# Fitting a nanobody to the helices of FlgN

The flagellar protein FlgN from Eubacteriales posed a problem of mixed chemistry. Its largely helical binding site placed nonpolar side chains beside acids, bases and glutamines, so a binder had to cover greasy surface without stripping polar groups of water and leaving them unpaired.

Target sequence: MNQAHKALSSVYEQALAEARKLLQYAWDHYDEAACDDPERLTQILDGRDEIINTLAALDEQAALLQQGLSGNGQALPESLRALKGDVLKTLAAVKERDEAFAAVIRKSLEQLKSLTLKARDMKKLARFIGEVPQSGETIDYSR

Starting nanobody (VHH): QVQLVESGGGLVQPGRSLRLSCAASGYDIEFSALAWYRQAPGKQRELVASISVFMRIKYADSVKGRFTISRDNGKNTVYLQMNSLKPEDTAVYYCNVDGNGYWGQGTQVTVSS

Predicted structure:
Amino acid sequence: MNQAHKALSSVYEQALAEARKLLQYAWDHYDEAACDDPERLTQILDGRDEIINTLAALDEQAALLQQGLSGNGQALPESLRALKGDVLKTLAAVKERDEAFAAVIRKSLEQLKSLTLKARDMKKLARFIGEVPQSGETIDYSR
Amino acid sequence: QVQLVESGGGLVQPGRSLRLSCAASGYDIEFSALAWYRQAPGKQRELVASISVFMRIKYADSVKGRFTISRDNGKNTVYLQMNSLKPEDTAVYYCNVDGNGYWGQGTQVTVSS
């Protein structure tokens, strides 16, 4: 059994767990009623960012492990195809939740501007809205 | 053995478009992190665009809105669509898989009036 393949499978399994955690977070916390409360919106997006940061770190780990394998010409296990597929399917579901939530935030944006907001809070809202593709666009998880 | 062959460069006028291709052989790129880098004379190689393992896309600030990275797994090929080209985009362009330390010869892009 290849030790490098075991390490890579573990990273993909952790990525799947984090993607599912993000999906559950979106279901639990993306609340249209929060659009009347900028501090609550910011707290929701801060919690989302923690999960995304973990997923980004796992993404980087996967690339580093694969770098060693591709440099040696070694084939990746077919089991990784299934795991990657599950990660991407889960993240596609998150994208749908993100698109719905962003649409509500955009609709409420003029009302939010009339409230007192910290500069940090406005930057976070603007970044999230700008990062979430409107219908038909490719997923982009950069912050 | 992994081999990467960049193509599609050329001499073009400012404001025009080019599409770069990077054909991979000896390795299936479907699961790989993919990137385009460029190096102008006398400068360090810099990241232009990337697709991560879990499909996060990043661009250098200087190319956002003008360049688009994409992939075709059936052709085992990664692309860079470069629109609204500027003289400062002049460089040799290289593709990369999973942050590998090995580089091909690249493809020259020259943007000049």

All structures and binding outcomes here came from computation, and none was measured. Numbering runs sequentially along each chain and follows no antibody scheme.

In the starting design, CDR1 residues E30 and F31 lay against target R81 and K84. CDR2 residues S52, V53 and F54 gathered around target D59 and nearby nonpolar side chains, while CDR3 met target Q66 and Q67. A script chose the replacements, and each candidate was built from and compared with the parent, meaning the best design so far.

## 1. S52D

The CDR2 replacement S52D scored far below the parent. Serine had hydrogen-bonded to target D59, and the candidate had no reliable modelled pose. Aspartate probably exchanged that bond for repulsion between two acids.

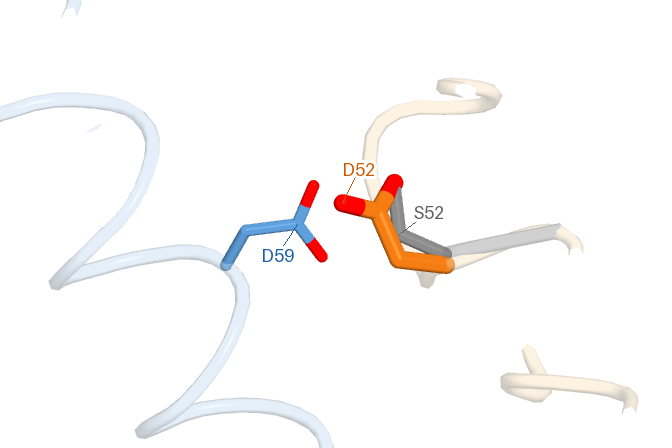
S52D overlaid on the parent's pose near target D59, with the old side chain gray, the new one orange and the target blue. The close-ups each come from a single predicted structure, whose polar contacts are dashed; the description keeps to bonds found in a majority of the models.

## 2. S32V, A33K and N100H

Combining S32V and A33K in CDR1 with N100H in CDR3 gave weaker predicted binding. All three positions had only grazed the target. V32 stayed marginal, K33 formed a salt bridge with target E60, and H100 rested against target Q67. However, binder V53 lost target Y12, and binder G99 lost its backbone hydrogen bond to target Q67, which may have outweighed the gains.

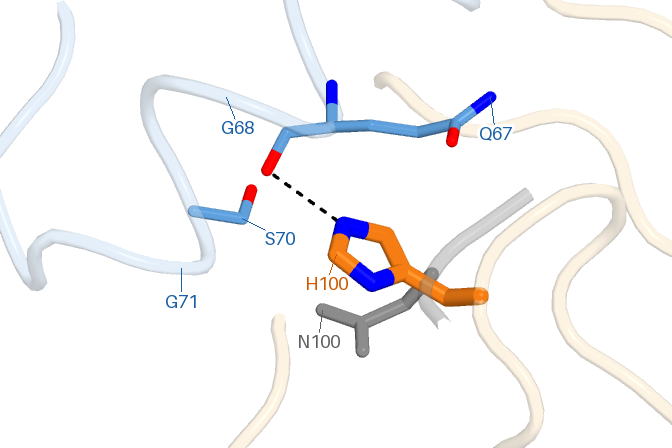
N100H beside target Q67, G68, S70 and G71.

## 3. E30R, F31L and D98Y

With E30R and F31L in CDR1 and D98Y in CDR3, the candidate scored far below the parent and could not be placed with confidence. E30 had paired with target R81, F31 had covered target L76 and L80, and D98 had met target Q66 and Q67. Charge reversal beside target R81 was a plausible cause, though it was not tested alone.

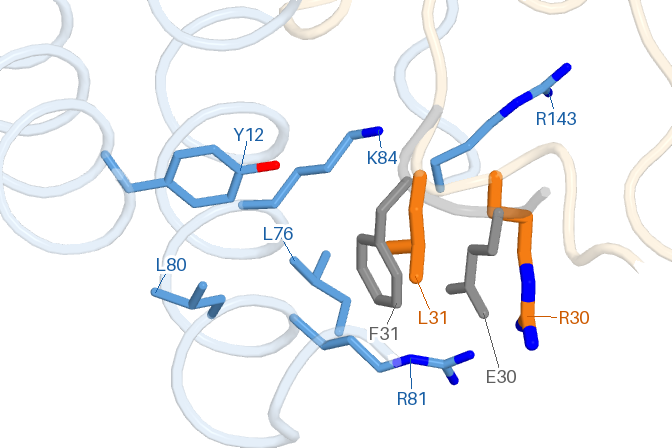
F31L and E30R near target L76, L80, R81 and K84.

## 4. R56I

The candidate carrying R56I in CDR2 was predicted to bind far more weakly. Arginine had touched target A56, and isoleucine reached target L55 as well. Yet the pose shifted, and binder V53 lost its packing against target Y12 and A62 and its backbone bond to target K84. A local nonpolar gain apparently came at the expense of the loop's seating.

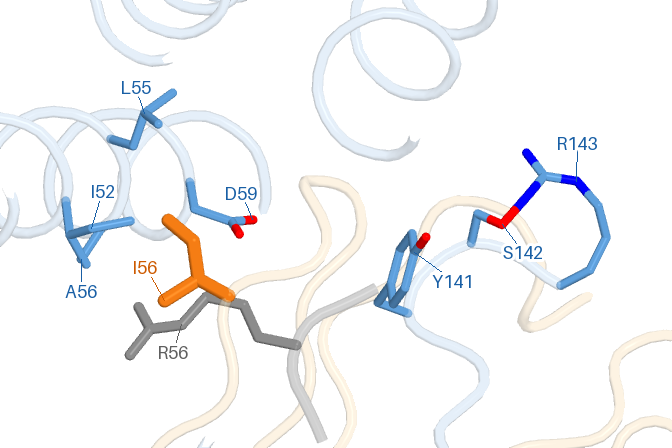
R56I with target I52, L55, A56 and D59.

## 5. V53Q, I57E and D98S

V53Q and I57E in CDR2, together with D98S in CDR3, scored far below the parent. Q53 hydrogen-bonded to target Y12 and Q66 but gave up valine's packing against target A62 and A63. Position 57 still lacked a steady partner, and S98 kept only a faint contact with target Q67. Binder F54 also lost its backbone bond to target D59. The new polar bonds seemingly could not repay these losses.

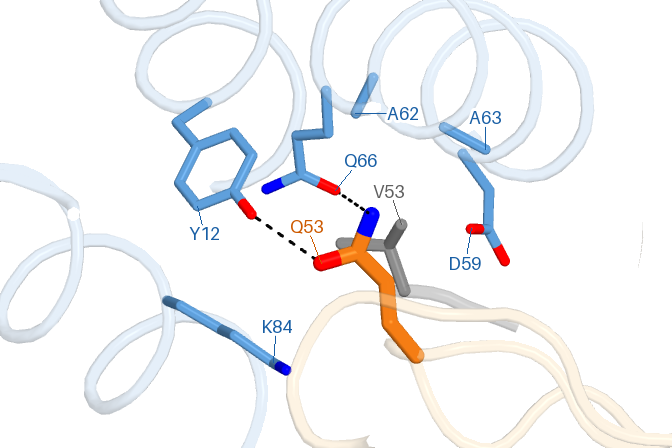
V53Q among target Y12, A62, A63 and Q66.

## 6. M55G, D98P and G99R

Predicted binding weakened with M55G in CDR2 and D98P and G99R in CDR3. Glycine gave up methionine's contact with target L88, and proline lost aspartate's hold on target Q66 and Q67. In a shifted pose, R99 kept the backbone bond to target Q67 and added packing and a salt bridge to target E60. The separate effects could not be untangled.

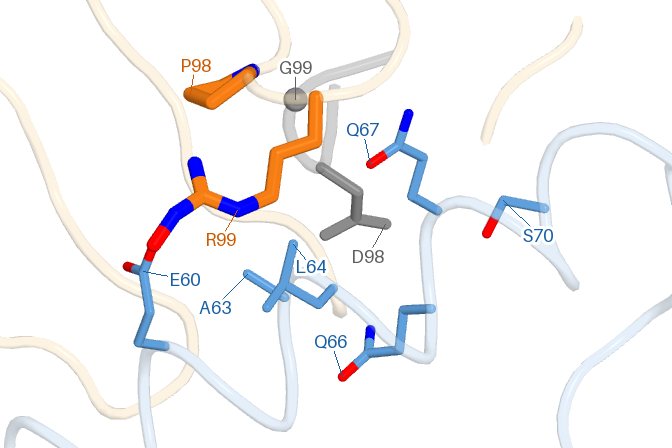
G99R and D98P near target E60, L64, Q66 and Q67.

## 7. Y27F, F31Y and F54L

Y27F and F31Y in CDR1, with F54L in CDR2, scored far below the parent, and no dependable pose emerged. Y27 had touched target S70, F31 had lain against target L76 and L80, and F54 had contacted target Y12, A15 and V87. Leucine may have filled that last patch less well than a ring, although the CDR1 changes could also have been responsible.

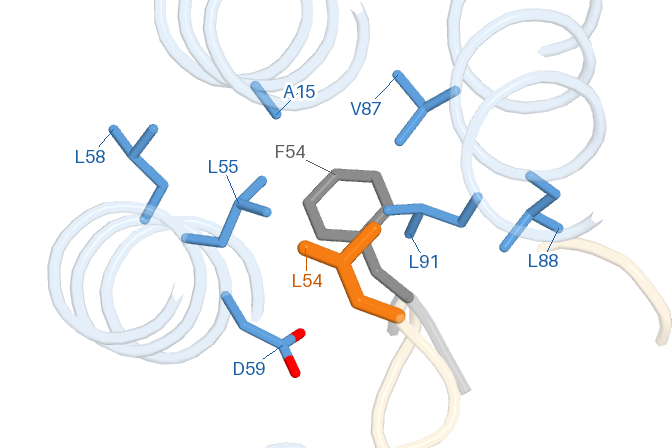
F54L near target A15, D59, V87 and L91.

## 8. V53K

On its own, V53K in CDR2 made predicted binding far weaker. Valine had nestled against target Y12, A62 and A63, whereas the lysine candidate had no trustworthy pose. Burying a charge among those residues was probably too costly, even with target D59 nearby.

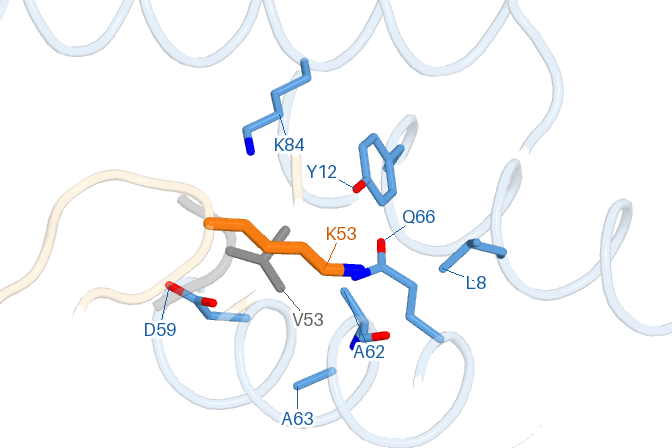
V53K overlaid on the parent's pose, with target Y12, D59, A62 and A63.

## 9. E30R, F31Y and D98N

This candidate joined E30R and F31Y in CDR1 to D98N in CDR3 and scored far below the parent. The pose moved, R30 lacked glutamate's salt bridge to target R81, Y31 no longer packed against target L80 or K84, and N98 lost the backbone bond to target Q67. A second poor result involving E30R suggested, without proving, that an acid suited position 30.

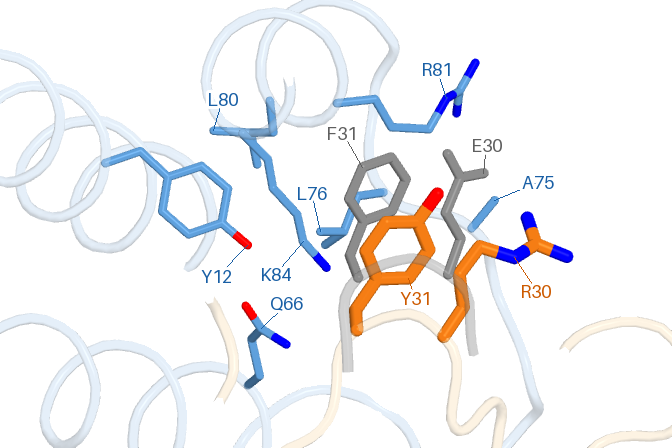
F31Y and E30R beside target L76, L80, R81 and K84.

## 10. D98F

Weaker binding was predicted for D98F in CDR3. Aspartate had contacted target Q66 and Q67, with a backbone hydrogen bond to the latter. Phenylalanine lay against target E60, A63 and L64 instead. The added nonpolar contact seemed a poor trade for the polar arrangement at the glutamines.

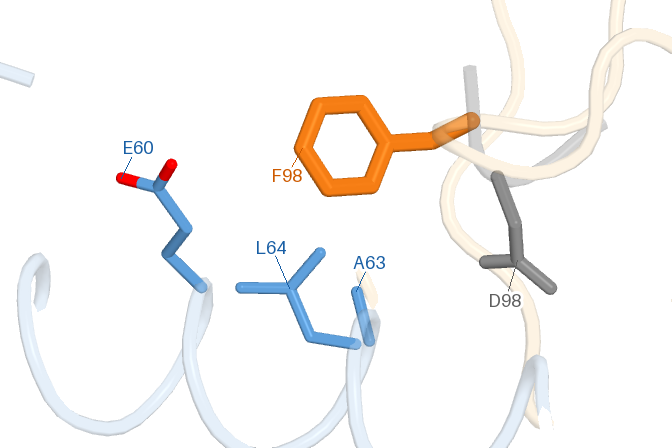
D98F near target E60, A63 and L64, with the parent overlaid on the new pose.

## 11. D28A, F54Q and I57S

D28A in CDR1 plus F54Q and I57S in CDR2 scored far below the parent, leaving the pose uncertain. Neither D28 nor I57 had held a steady target contact. Suspicion therefore fell on F54Q, which offered a polar amide to the patch formed by target Y12, A15 and V87.

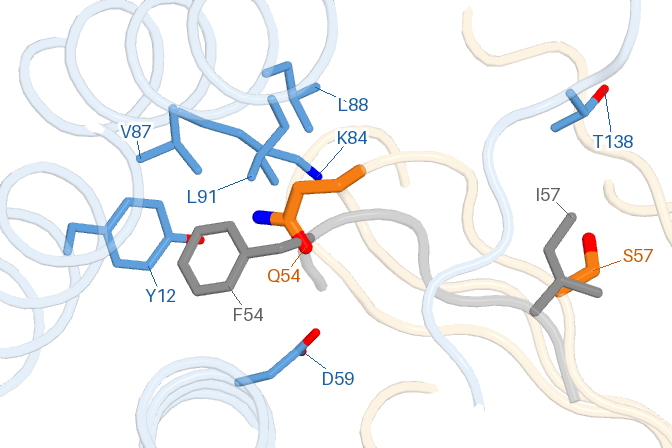
F54Q and I57S overlaid on the parent's pose, with target Y12, D59, V87 and T138.

## 12. F54D

The single CDR2 replacement F54D led to far weaker predicted binding, with no reliable pose. This isolated position 54. Aspartate removed the ring that had covered target Y12, A15 and V87, and probably also repelled target D59.

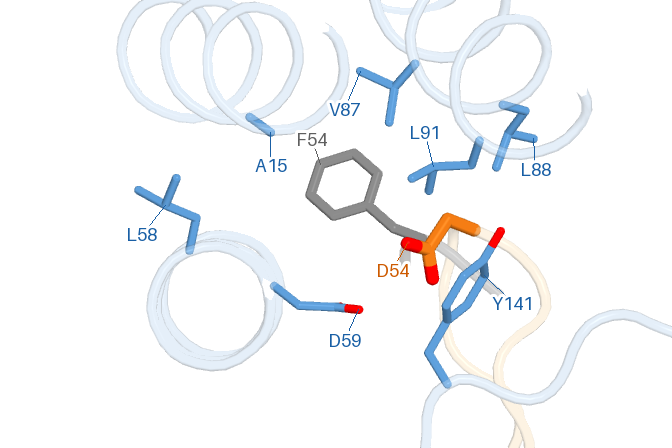
F54D overlaid on the parent's pose, with target A15, D59 and V87.

## 13. F31D

F31D in CDR1 scored above the parent and was carried forward. Aspartate kept the backbone bond to target Q66 and the contact with target L76, gave up the ring's other packing, and formed a salt bridge with target R81. Binder Y27 also gained contacts with target L69, G73 and Q74. Beside this basic patch, charge pairing apparently could stand in for aromatic bulk.

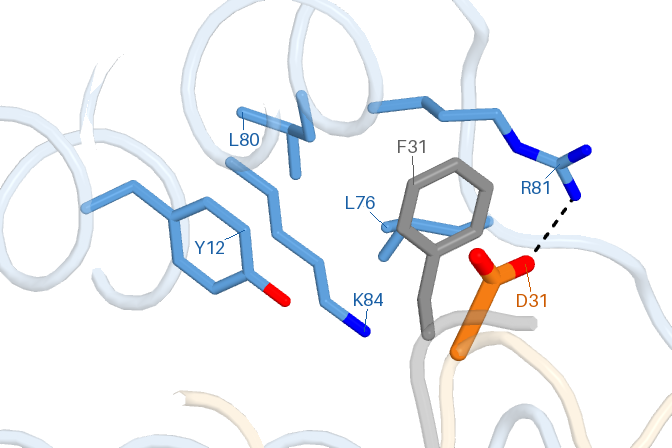
F31D with target L76, L80, R81 and K84.

## 14. M55I

Adding M55I in CDR2 gave a candidate that scored far below the new parent. Methionine had leaned on target L88, and the isoleucine candidate could not be confidently positioned. Branching close to the backbone may have disturbed the loop, but the contacts did not explain so large a drop.

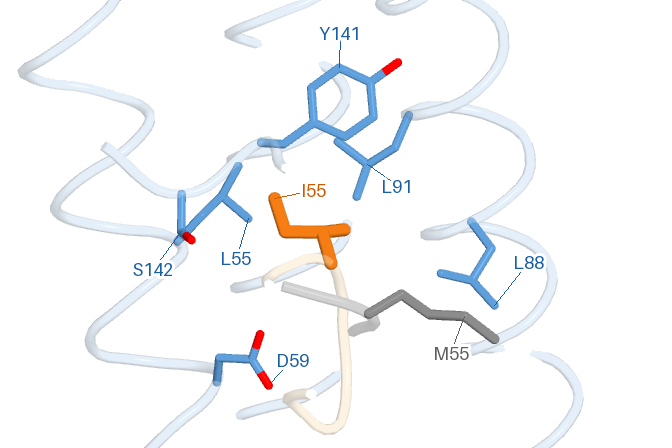
M55I overlaid on the parent's pose, with target L55, D59, L88 and L91.

## 15. V53L

With V53L in CDR2, the candidate was predicted to bind more tightly and became the parent. Leucine retained the packing against target A62 and A63 and the backbone bond to target D59, and it also reached target Q66. Binder F54 gained target L55 and L58, although binder positions 30 and 53 lost their backbone bonds to target K84. Unlike glutamine or lysine, leucine added reach while staying nonpolar, which probably suited the two alanines.

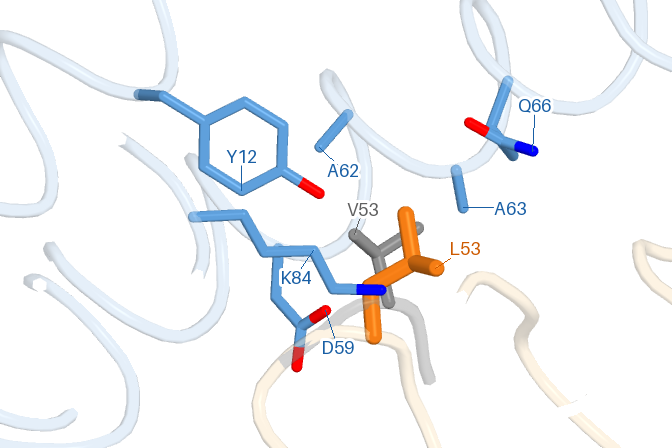
V53L among target D59, A62, A63 and Q66.

## 16. F54V, R56H and N100G

F54V and R56H in CDR2, combined with N100G in CDR3, scored far below the parent and yielded no credible pose. F54 had spanned a patch including target Y12, A15, L58 and L91, R56 had only brushed the target, and N100 had hydrogen-bonded to target S70. Valine was probably too small to replace the ring, though the other replacements may have contributed.

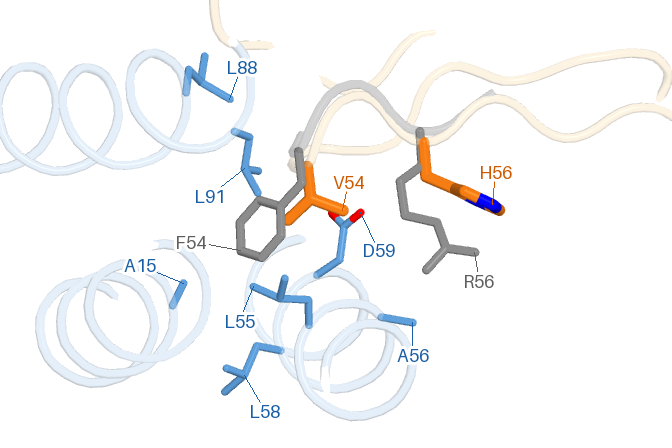
F54V and R56H overlaid on the parent's pose, with target A15, A56, L58 and L91.

## 17. D31M, M55G and G99R

Tighter binding was predicted for D31M, M55G and G99R, one in each CDR, and all three were kept. M31 exchanged aspartate's salt bridge for packing against target L80, R81 and K84, while binder D28 took up pairing with target R81. G55 gave up target L88 but formed a backbone-to-backbone hydrogen bond with target D140. R99 added a salt bridge to target E60.

M55G and G99R had also appeared in candidate 6, which scored below its parent. Their value may thus have depended on context, such as keeping D98, and no single replacement could be credited.

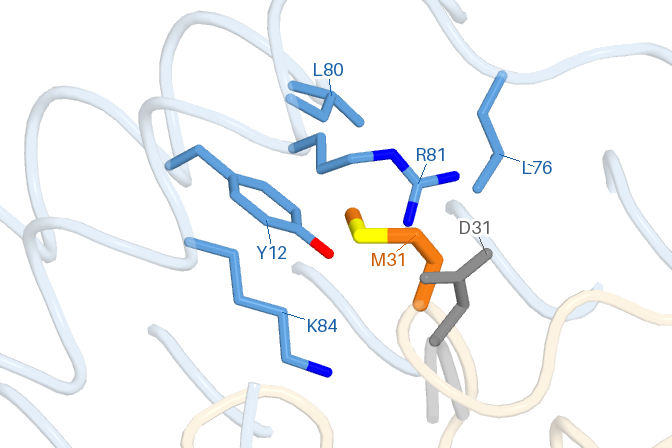
D31M beside target L76, L80, R81 and K84.

## 18. D28K, F54Y and R99N

The candidate with D28K in CDR1, F54Y in CDR2 and R99N in CDR3 scored far below the parent, and its pose was unresolved. The replacements removed the acid that had paired with target R81 and the base that had paired with target E60. They also added a hydroxyl to the ring beside target A15 and V87. Any of these changes could have hurt.

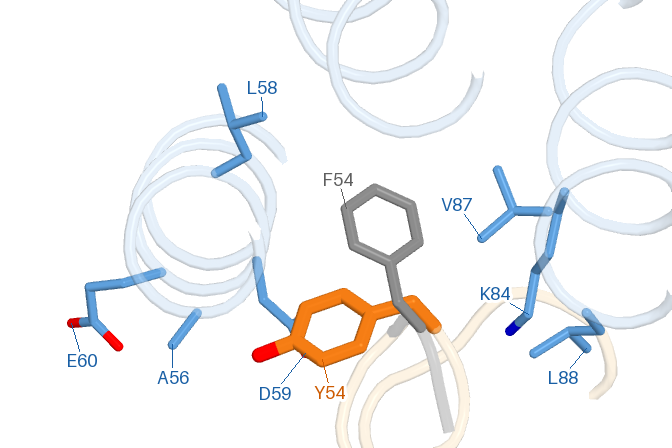
F54Y overlaid on the parent's pose, with target L58, D59, V87 and L88.

## The final design and what the target favored

Candidate 17 was the best overall. It differed from the starting nanobody by F31M, V53L, M55G and G99R, scored far above it, and had a confidently predicted interface.

Final sequence: QVQLVESGGGLVQPGRSLRLSCAASGYDIEMSALAWYRQAPGKQRELVASISLFGRIKYADSVKGRFTISRDNGKNTVYLQMNSLKPEDTAVYYCNVDRNGYWGQGTQVTVSS

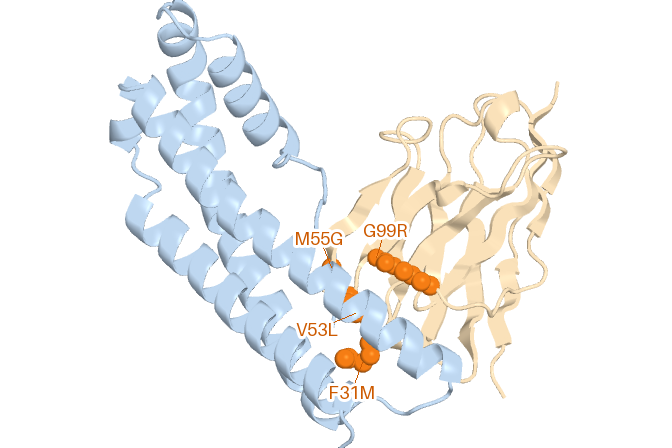
The whole final complex, with the target pale blue, the binder pale orange and side chains that differ from the start as orange spheres.

The predictions favored a CDR2 core with a small hydrogen-bond donor at position 52 facing target D59, leucine at 53 against target A62 and A63, and phenylalanine at 54 against target Y12, A15 and V87. In the final model, binder G55 and I57 extended this core through backbone bonds to target loop residues D140 and T138.

Around the core, the favored design matched charges, with acids at binder positions 28 and 30 for target R81 and arginine at 99 for target E60. Position 31 accommodated either an acid that paired with target R81 or, alongside other replacements, a methionine that packed against it. Polar binder residues D98 and N100 hydrogen-bonded to target S70.

The predictions argued against acids at binder positions 52 or 54, lysine at 53, isoleucine at 55 or 56, and phenylalanine at 98. Every candidate that replaced F54 or reversed the charge of E30 also scored far below its parent, though most carried other changes too.